Substitutions in a nanobody against D-aminoacyl-tRNA deacylase

The target was a bacterial D-aminoacyl-tRNA deacylase: MRAFVQRVTQASVAVAKEDYERSIEQGFLIFFGVSAFDTEEDYQFILRKIKSLRIFSDEDGKMNLSLKQVNGEILLVSQFTLYGSVKNNNRPSFTNSANPTMATMYYERLISDLSLDYTVKTGIFGADMKVSLLNDGPVSILIDSKEA

The starting nanobody, numbered sequentially rather than by an antibody scheme, was: QVQLVESGGGSVQAGGSLRLSCAASGSDFSYYFWGWFRQAPGKEREGVAALNTRGGRTYYADSVKGRFTVSLDNAKNTVYLQMNSLKPEDTALYYCAARPGETPAGKKGAGPLYWGQGTQVTVSA

In silico complex, binder last:
């Protein structure tokens, strides 16, 4: 299971066909992807790491503060292309990505679990989305539950 | 407050059909996500089918694709699961879940996911 986390001063998602737009200020833009082989342990690892990730600067300029400590928001966007492989071809292969039902069920669950502690805004699962962000740093962290 | 009530469960022989219903009440919310989940004894809860009213998308687990159909009566806030060609492996407690597009007053972000109590489906060989 993968969460690609970017530290942002602002981010937004738009789906023009649905007249849908959501935005955040300081916080995380998270691209979330589910593999075909993910389990409850993978989910709990991702959830725990998102909640405890320390990538905001403290008073000494060190990345020691969590999202909770800066009252940051989350923009959570589903992204099956995190499992795109170009190892053997220049056109990505997605054979390790979960089927859409498995992916949407974990996505909806992650929304619920993060919303207990944070303001969570979302895209639309499976839609053509336009995402904009200002990466602050830049800071981009890949959380992969299969890499111990 | 918000209640989701499943109905239509029961016992059927393999090859039979059942239609589950899930009605949401206790609010004026419009729901954009509807999901059917199931849990067999000794197993984890798994997703069965989902419907998203934003873009009219439906999703099915591979194990039920072609046999199960999810549908919505938006005027009644009621989702249905038509289950055809039932197998003993479909035996489980079936739950519905729904997420409104509206957020609770004084909160920003995604609305909560509401859950039903479940309805039992038993398929005998």
């Amino acid at each position: 299971m993968r969460a690609f986390v970017q530290r942002v001063t602002q981010a937004s998602v738009a789906v023009a066909k649905e007249d849908y737009e959501r935005s955040i200020e300081q916080g995380f833009l998270i691209f979330f992807g589910v593999s075909a082989f993910d389990t409850e342990e993978d989910y709990q690892f991702i959830l725990r790491k998102i909640k405890s990730l320390r990538i905001f600067s403290d008073e000494d300029g060190k990345m020691n503060l969590s999202l909770k400590q800066v009252n940051g928001e989350i923009l959570l966007v589903s992204q099956f292309t995190l499992y795109g492989s170009v190892k053997n071809n220049n056109r990505p292969s997605f054979t390790n990505s979960a089927n859409p039902t498995m992916a949407t069920m974990y996505y909806e669950r992650l929304i619920s679990d993060l919303s207990l502690d944070y303001t969570v805004k979302t895209g639309i699962f499976g839609a053509d989305m336009k995402v904009s962000l200002l990466n602050d740093g830049p800071v981009s962290i890949l959380i992969d539950s299969k890499e111990a | 407050q918000v209640q989701l009530v499943e109905s239509g469960g029961g016992s059927v022989q393999a090859g039979g059909s059942l239609r589950l219903s899930c009605a949401a009440s206790g609010s004026d919310f419009s729901y954009y996500f509807w999901g059917w989940f199931r849990q067999a004894p000794g197993k984890e809860r798994e997703g069965v089918a989902a419907l998203n009213t934003r873009g009219g998308r439906t999703y099915y687990a591979d194990s039920v694709k072609g046999r199960f159909t999810v549908s919505l009566d938006n005027a009644k806030n009621t989702v249905y699961l038509q289950m055809n060609s039932l197998k003993p492996e479909d035996t489980a407690l079936y739950y519905c879940a729904a997420r409104p597009g509206e957020t609770p007053a004084g909160k920003k972000g995604a609305g909560p996911l509401y859950w039903g109590q479940g309805t039992q489906v038993t398929v005998s060989a």

Every structure and outcome here was computed, and none was measured.

Looking at Tyr59 to Trp in the binder's CDR2, with Arg99 to Ser in CDR3, the predicted verdict was strongly unfavorable. Tyr59 had rested against target Pro100 and Phe125, while Arg99 had formed a salt bridge with target Glu108 and reached Ile111 and Ser112. Serine lacks that length and charge. No reliable pose emerged, and the starting design remained the incumbent.

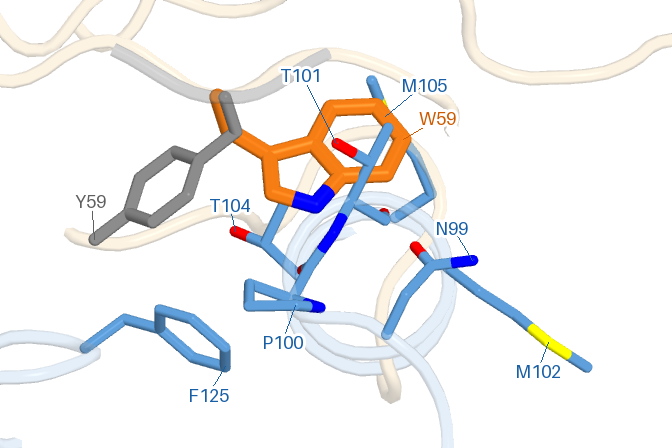
Tyr59 to Trp near target Pro100 and Phe125, overlaid on the earlier pose, with the old side chain gray, the new one orange and target residues blue. The close-ups each come from a single predicted structure, whose polar contacts are dashed; a bond that most other predictions lack is treated as absent in the text.

For the variant with Tyr59 to Lys and CDR3 Leu113 to Phe, expected binding was far weaker than the incumbent's. Its placement was uncertain, but a flexible, charged lysine was plausibly a poor replacement for a ring against target Pro100 and Phe125. Leu113 had only grazed target Ser112.

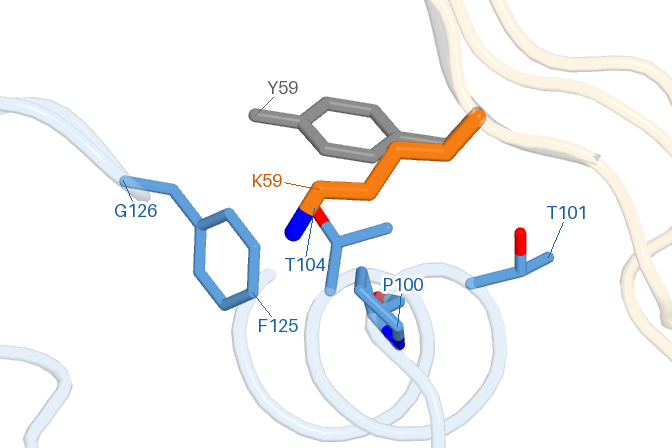
Tyr59 to Lys near target Pro100 and Phe125, overlaid on the earlier pose.

Tyr59 to Asn with CDR3 Gly109 to Asn left the modelled hold much looser, with no settled pose. Small, polar asparagine would cover less of the target's proline and phenylalanine. Gly109 had skimmed target Thr119, Val120 and Lys121, so an added side chain there could also have mattered.

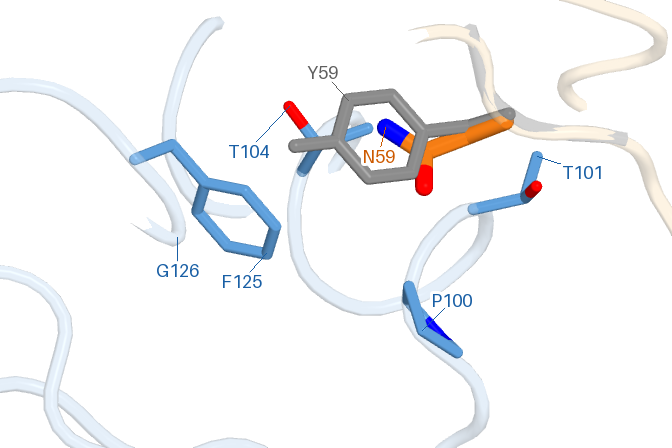
Tyr59 to Asn near target Pro100 and Phe125, overlaid on the earlier pose.

Incorporating CDR2 Arg57 to Leu and CDR3 Ala110 to Trp sharply reduced predicted affinity. Arg57 had lain against target Gly126 and Ala127, and Ala110 had made a backbone-to-backbone hydrogen bond with target Val120. Such a bond needs the chains close together, which tryptophan might hinder, though no dependable pose was available to check.

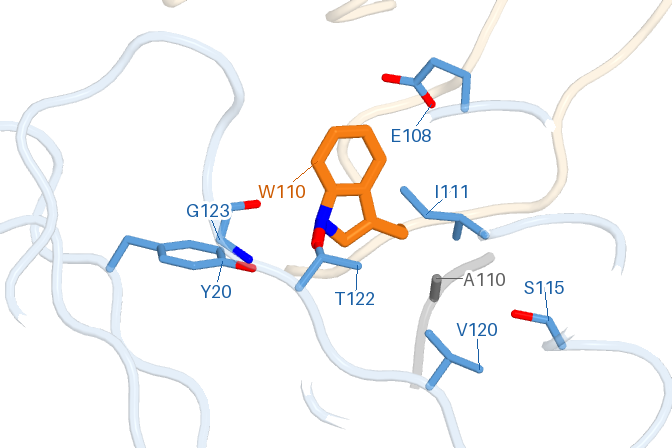
Ala110 to Trp near target Ile111, Ser115 and Val120.

With Arg54 to Gln and Arg57 to Met, both in CDR2, the computed outlook was strongly negative. Arg54 had leaned on target Tyr20 and Ile124, close to the like charge of target Arg22. Removing that repulsion might have helped, but this variant also gave up Arg57 and could not be placed with confidence.

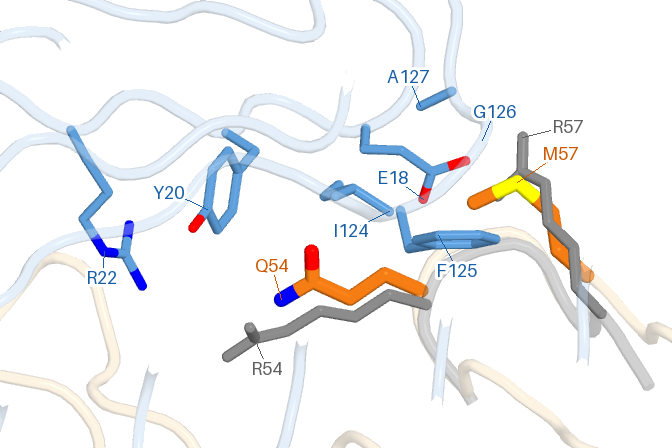
Arg54 to Gln and Arg57 to Met near target Tyr20, Arg22, Ile124 and Gly126.

For CDR2 Ala50 to Leu with Gly109 to Val, the predicted verdict was unfavorable. Both original residues had only brushed the target. Leu50 now pressed against target Thr101 and Thr104, and Val109 against target Thr119 and Lys121. The extra packing did not explain the decline, and the incumbent stayed.

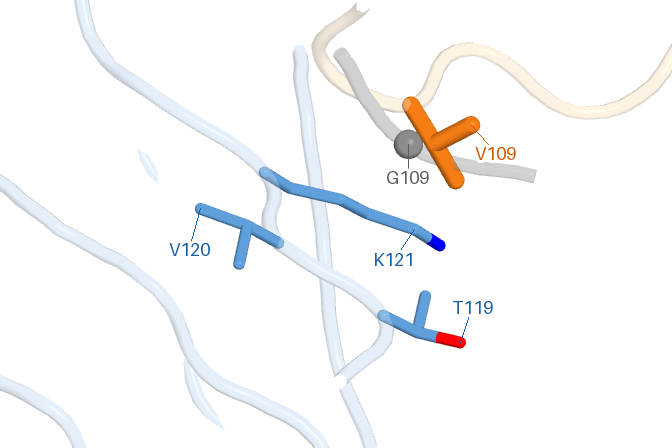
Gly109 to Val beside target Thr119, Val120 and Lys121.

The variant with CDR1 Phe33 to Leu and Arg54 to Ser was expected to bind far more weakly than the incumbent. Phe33 had packed against Glu108 on a target helix. Leucine lacks its flat face, and serine offers little to target Tyr20 and Ile124, so both may have shed useful surface. No clear pose resulted.

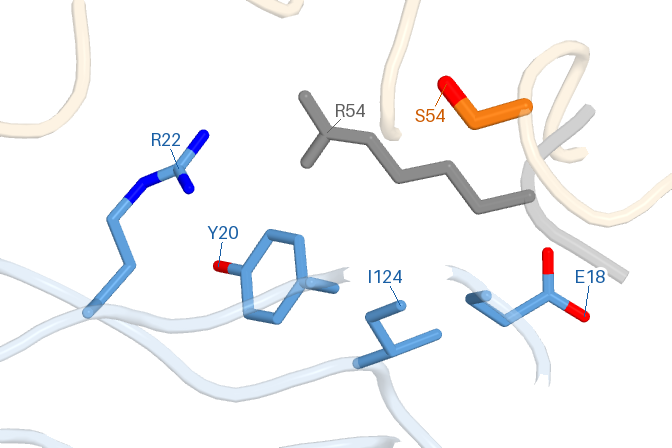
Arg54 to Ser near target Glu18, Tyr20, Arg22 and Ile124.

CDR1 Tyr32 to Asp with Ala50 to Lys greatly loosened the predicted hold and left the pose unresolved. Tyr32 had lightly touched target Glu108, and Ala50 target Thr104. Aspartate could have been repelled by that glutamate, while lysine may have been too large for alanine's space.

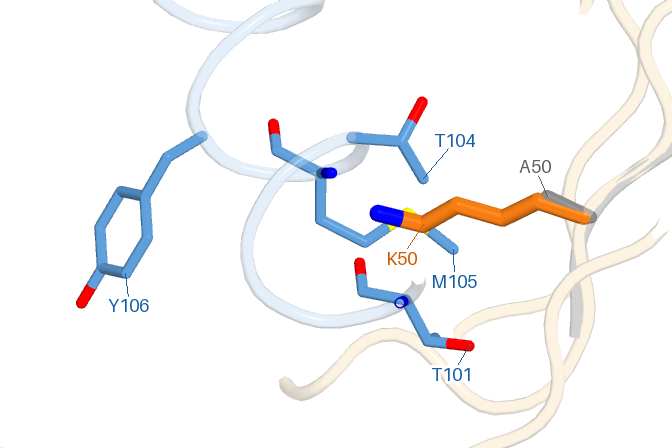
Ala50 to Lys near target Thr101, Thr104 and Met105, overlaid on the earlier pose.

Incorporating Phe33 to Trp and Gly109 to Val cut modelled affinity steeply, with no trustworthy pose. Val109 had allowed a pose when paired with Leu50, so suspicion fell on the tryptophan, perhaps too bulky for Phe33's place against target Glu108.

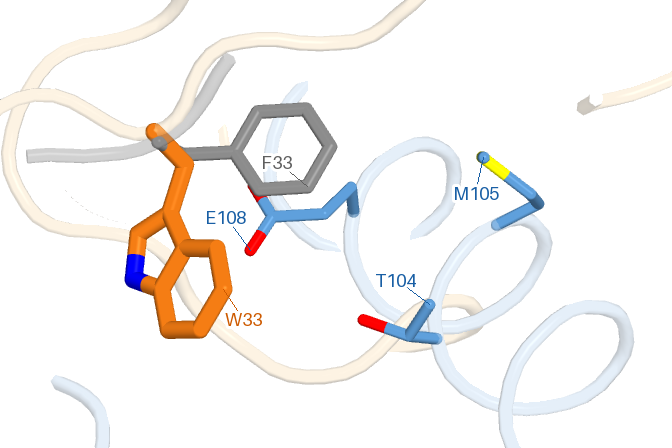
Phe33 to Trp near target Thr104, Met105 and Glu108, overlaid on the earlier pose.

For Phe33 to Trp with Arg54 to Phe, the predicted outlook was again strongly negative, and the pose uncertain. A ring seemed chemically reasonable beside target Tyr20 and Ile124, but Trp33, shared with the previous variant, could have masked any benefit.

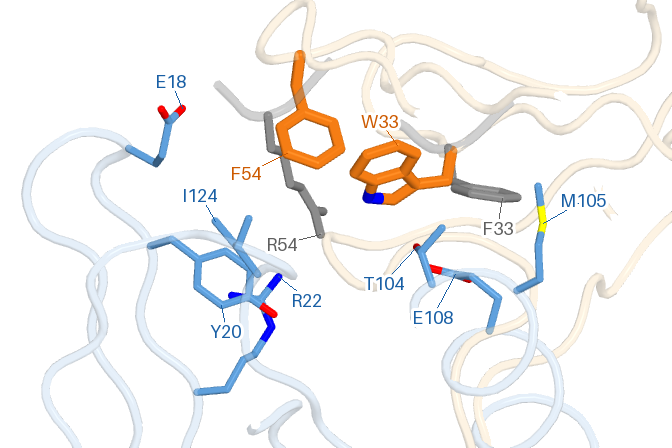
Arg54 to Phe and Phe33 to Trp near target Tyr20, Ile124 and Glu108, overlaid on the earlier pose.

Looking at CDR2 Asn52 to Thr with CDR3 Glu102 to Asp, the computed verdict was favorable, and this variant became the incumbent. Neither original residue had kept a steady contact. Thr52 now grazed target Phe125, and the shorter Asp102 formed a salt bridge with target Arg22, which no longer sat close to the binder's Arg54. Better charge pairing was a plausible cause, though neither substitution was tried alone.

Elsewhere in the binder, Arg54 gained a hydrogen bond to the backbone of target Glu18, Arg57 a salt bridge with that glutamate, and Leu113 a backbone hydrogen bond to target Ser112. Arg99 lost its hydrogen bonds to target Ser112 and the Glu108 backbone.

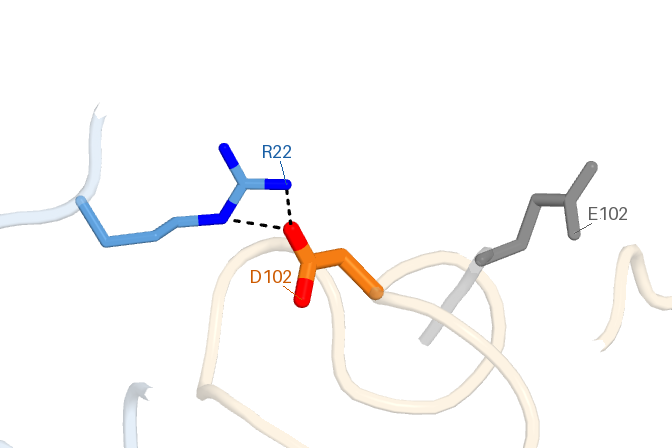
Glu102 to Asp beside target Arg22.

For the CDR2 variant with Gly55 to Arg and Arg57 to Asn, we expected weaker binding than the incumbent's. Gly55's backbone and Arg57's charge had both engaged target Glu18. In a shifted pose, Arg55 instead lay against target Pro100, and Asn57 made a backbone hydrogen bond to target Thr101. These apparently did not repay the contacts lost at target Glu18, Gly126 and Ala127.

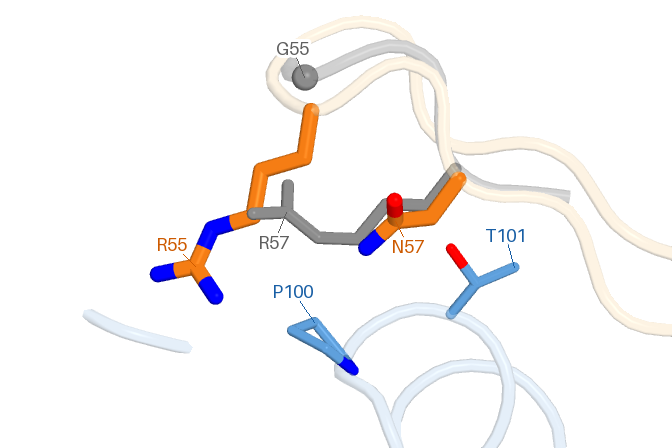
Arg57 to Asn and Gly55 to Arg near target Pro100 and Thr101, with the old binder overlaid on the new pose.

Phe33 to Leu with Tyr59 to Phe left the modelled hold far looser, with no convincing pose. In the incumbent, Phe33 lay against target Thr104 and Glu108, and Tyr59 hydrogen-bonded to the backbone of target Phe125. Phenylalanine kept the ring at 59 but dropped the hydroxyl. Since Leu33 had featured in an earlier loss, the hydroxyl's importance remained open.

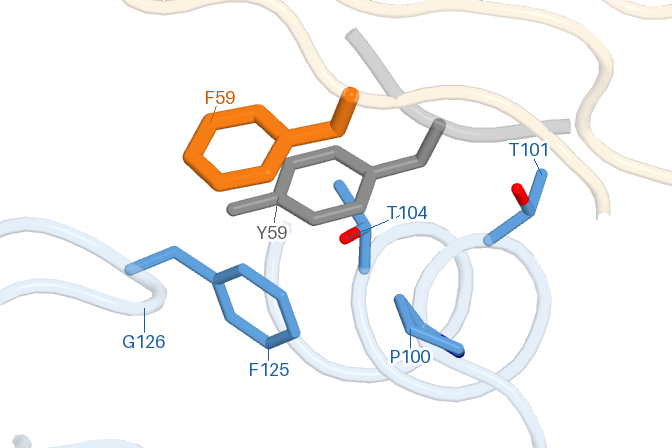
Tyr59 to Phe near target Pro100, Phe125 and Gly126.

Incorporating Arg54 to Thr and CDR3 Gly111 to Phe lowered predicted affinity drastically and gave no secure placement. Threonine may have been too short to preserve Arg54's contacts with target Glu18, Tyr20 and Ile124. Gly111 had just touched target Ser112 and Ser115, where a ring might not have fit.

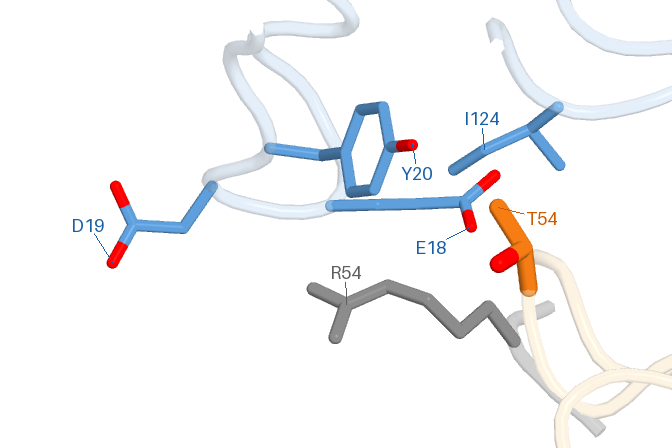
Arg54 to Thr near target Glu18, Tyr20 and Ile124, overlaid on the earlier pose.

With Thr52 to Ile and Arg54 to Tyr, the predicted outlook was positive, and both entered the incumbent. Ile52 lightly touched target Ile124 as well as Phe125. Tyr54 gave up arginine's hydrogen bond to the target's Glu18 backbone but packed against Glu18, Tyr20 and Ile124. This largely nonpolar patch seemed to suit uncharged bulk, which supported the suspicion that Trp33 had held back the Phe54 variant.

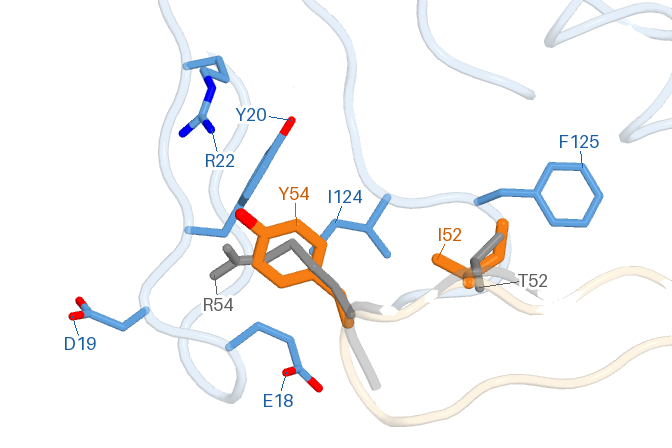
Arg54 to Tyr and Thr52 to Ile near target Glu18, Tyr20, Ile124 and Phe125.

For Tyr54 to Ile with CDR3 Lys108 to Gly, the modelled verdict was favorable, and both were kept. Ile54 met the same target residues as the tyrosine, so a ring appeared unnecessary. Gly108, like the lysine, only skimmed target Thr119 and Lys121, though losing a positive charge near Lys121 may have helped.

The binder's Tyr32 gained a hydrogen bond to target Arg22, and Arg57 packed against target Gly126 and hydrogen-bonded to its backbone. Gly55 and Arg57 lost their bonds to target Glu18. Neither substitution could be credited alone.

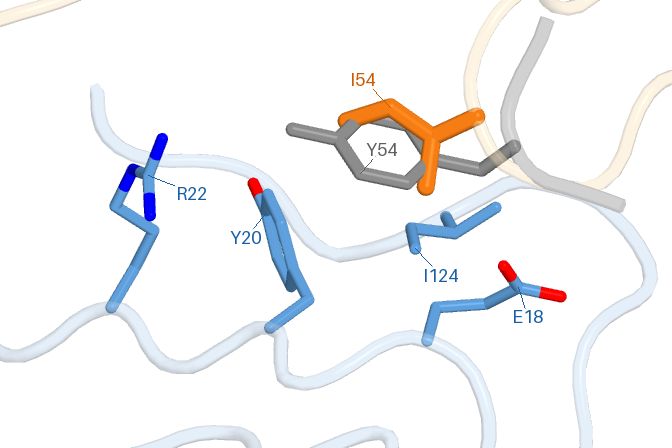
Tyr54 to Ile near target Glu18, Tyr20, Arg22 and Ile124.

That variant was the best overall, with a confidently modelled interface and far better predicted binding than the start. It carried Asn52 to Ile, Arg54 to Ile, Glu102 to Asp and Lys108 to Gly: QVQLVESGGGSVQAGGSLRLSCAASGSDFSYYFWGWFRQAPGKEREGVAALITIGGRTYYADSVKGRFTVSLDNAKNTVYLQMNSLKPEDTALYYCAARPGDTPAGKGGAGPLYWGQGTQVTVSA

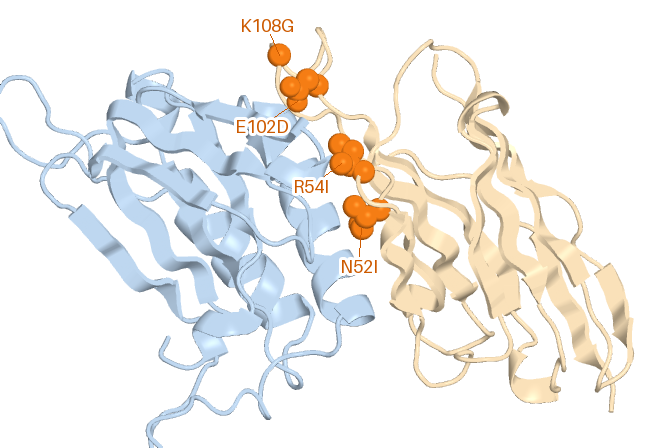
The final complex, with the target pale blue, the binder pale orange and side chains that differ from the start as orange spheres.

For this target, the predictions favored a binder with Phe33 against target Thr104 and Glu108, Tyr59 against target Pro100 and Phe125, Arg57 along target Gly126 and Ala127, and Arg99 paired with target Glu108. Replacing any of these always lost ground, although always alongside a second substitution. They also favored isoleucine at 52 by target Phe125, a sizeable uncharged side chain at 54 over target Tyr20 and Ile124, and Asp102 facing target Arg22. The binder's Phe37 covered target Met105, and backbone hydrogen bonds tied its Tyr60, Lys107, Ala110 and Leu113 to target Thr101, Thr119, Val120 and Ser112, respectively.

With the same caution about paired substitutions, the predictions argued against small polar residues at binder position 54, positive charge beside target Arg22, and added bulk at binder positions 50, 109, 110 and 111, where glycine or alanine sat close to the target.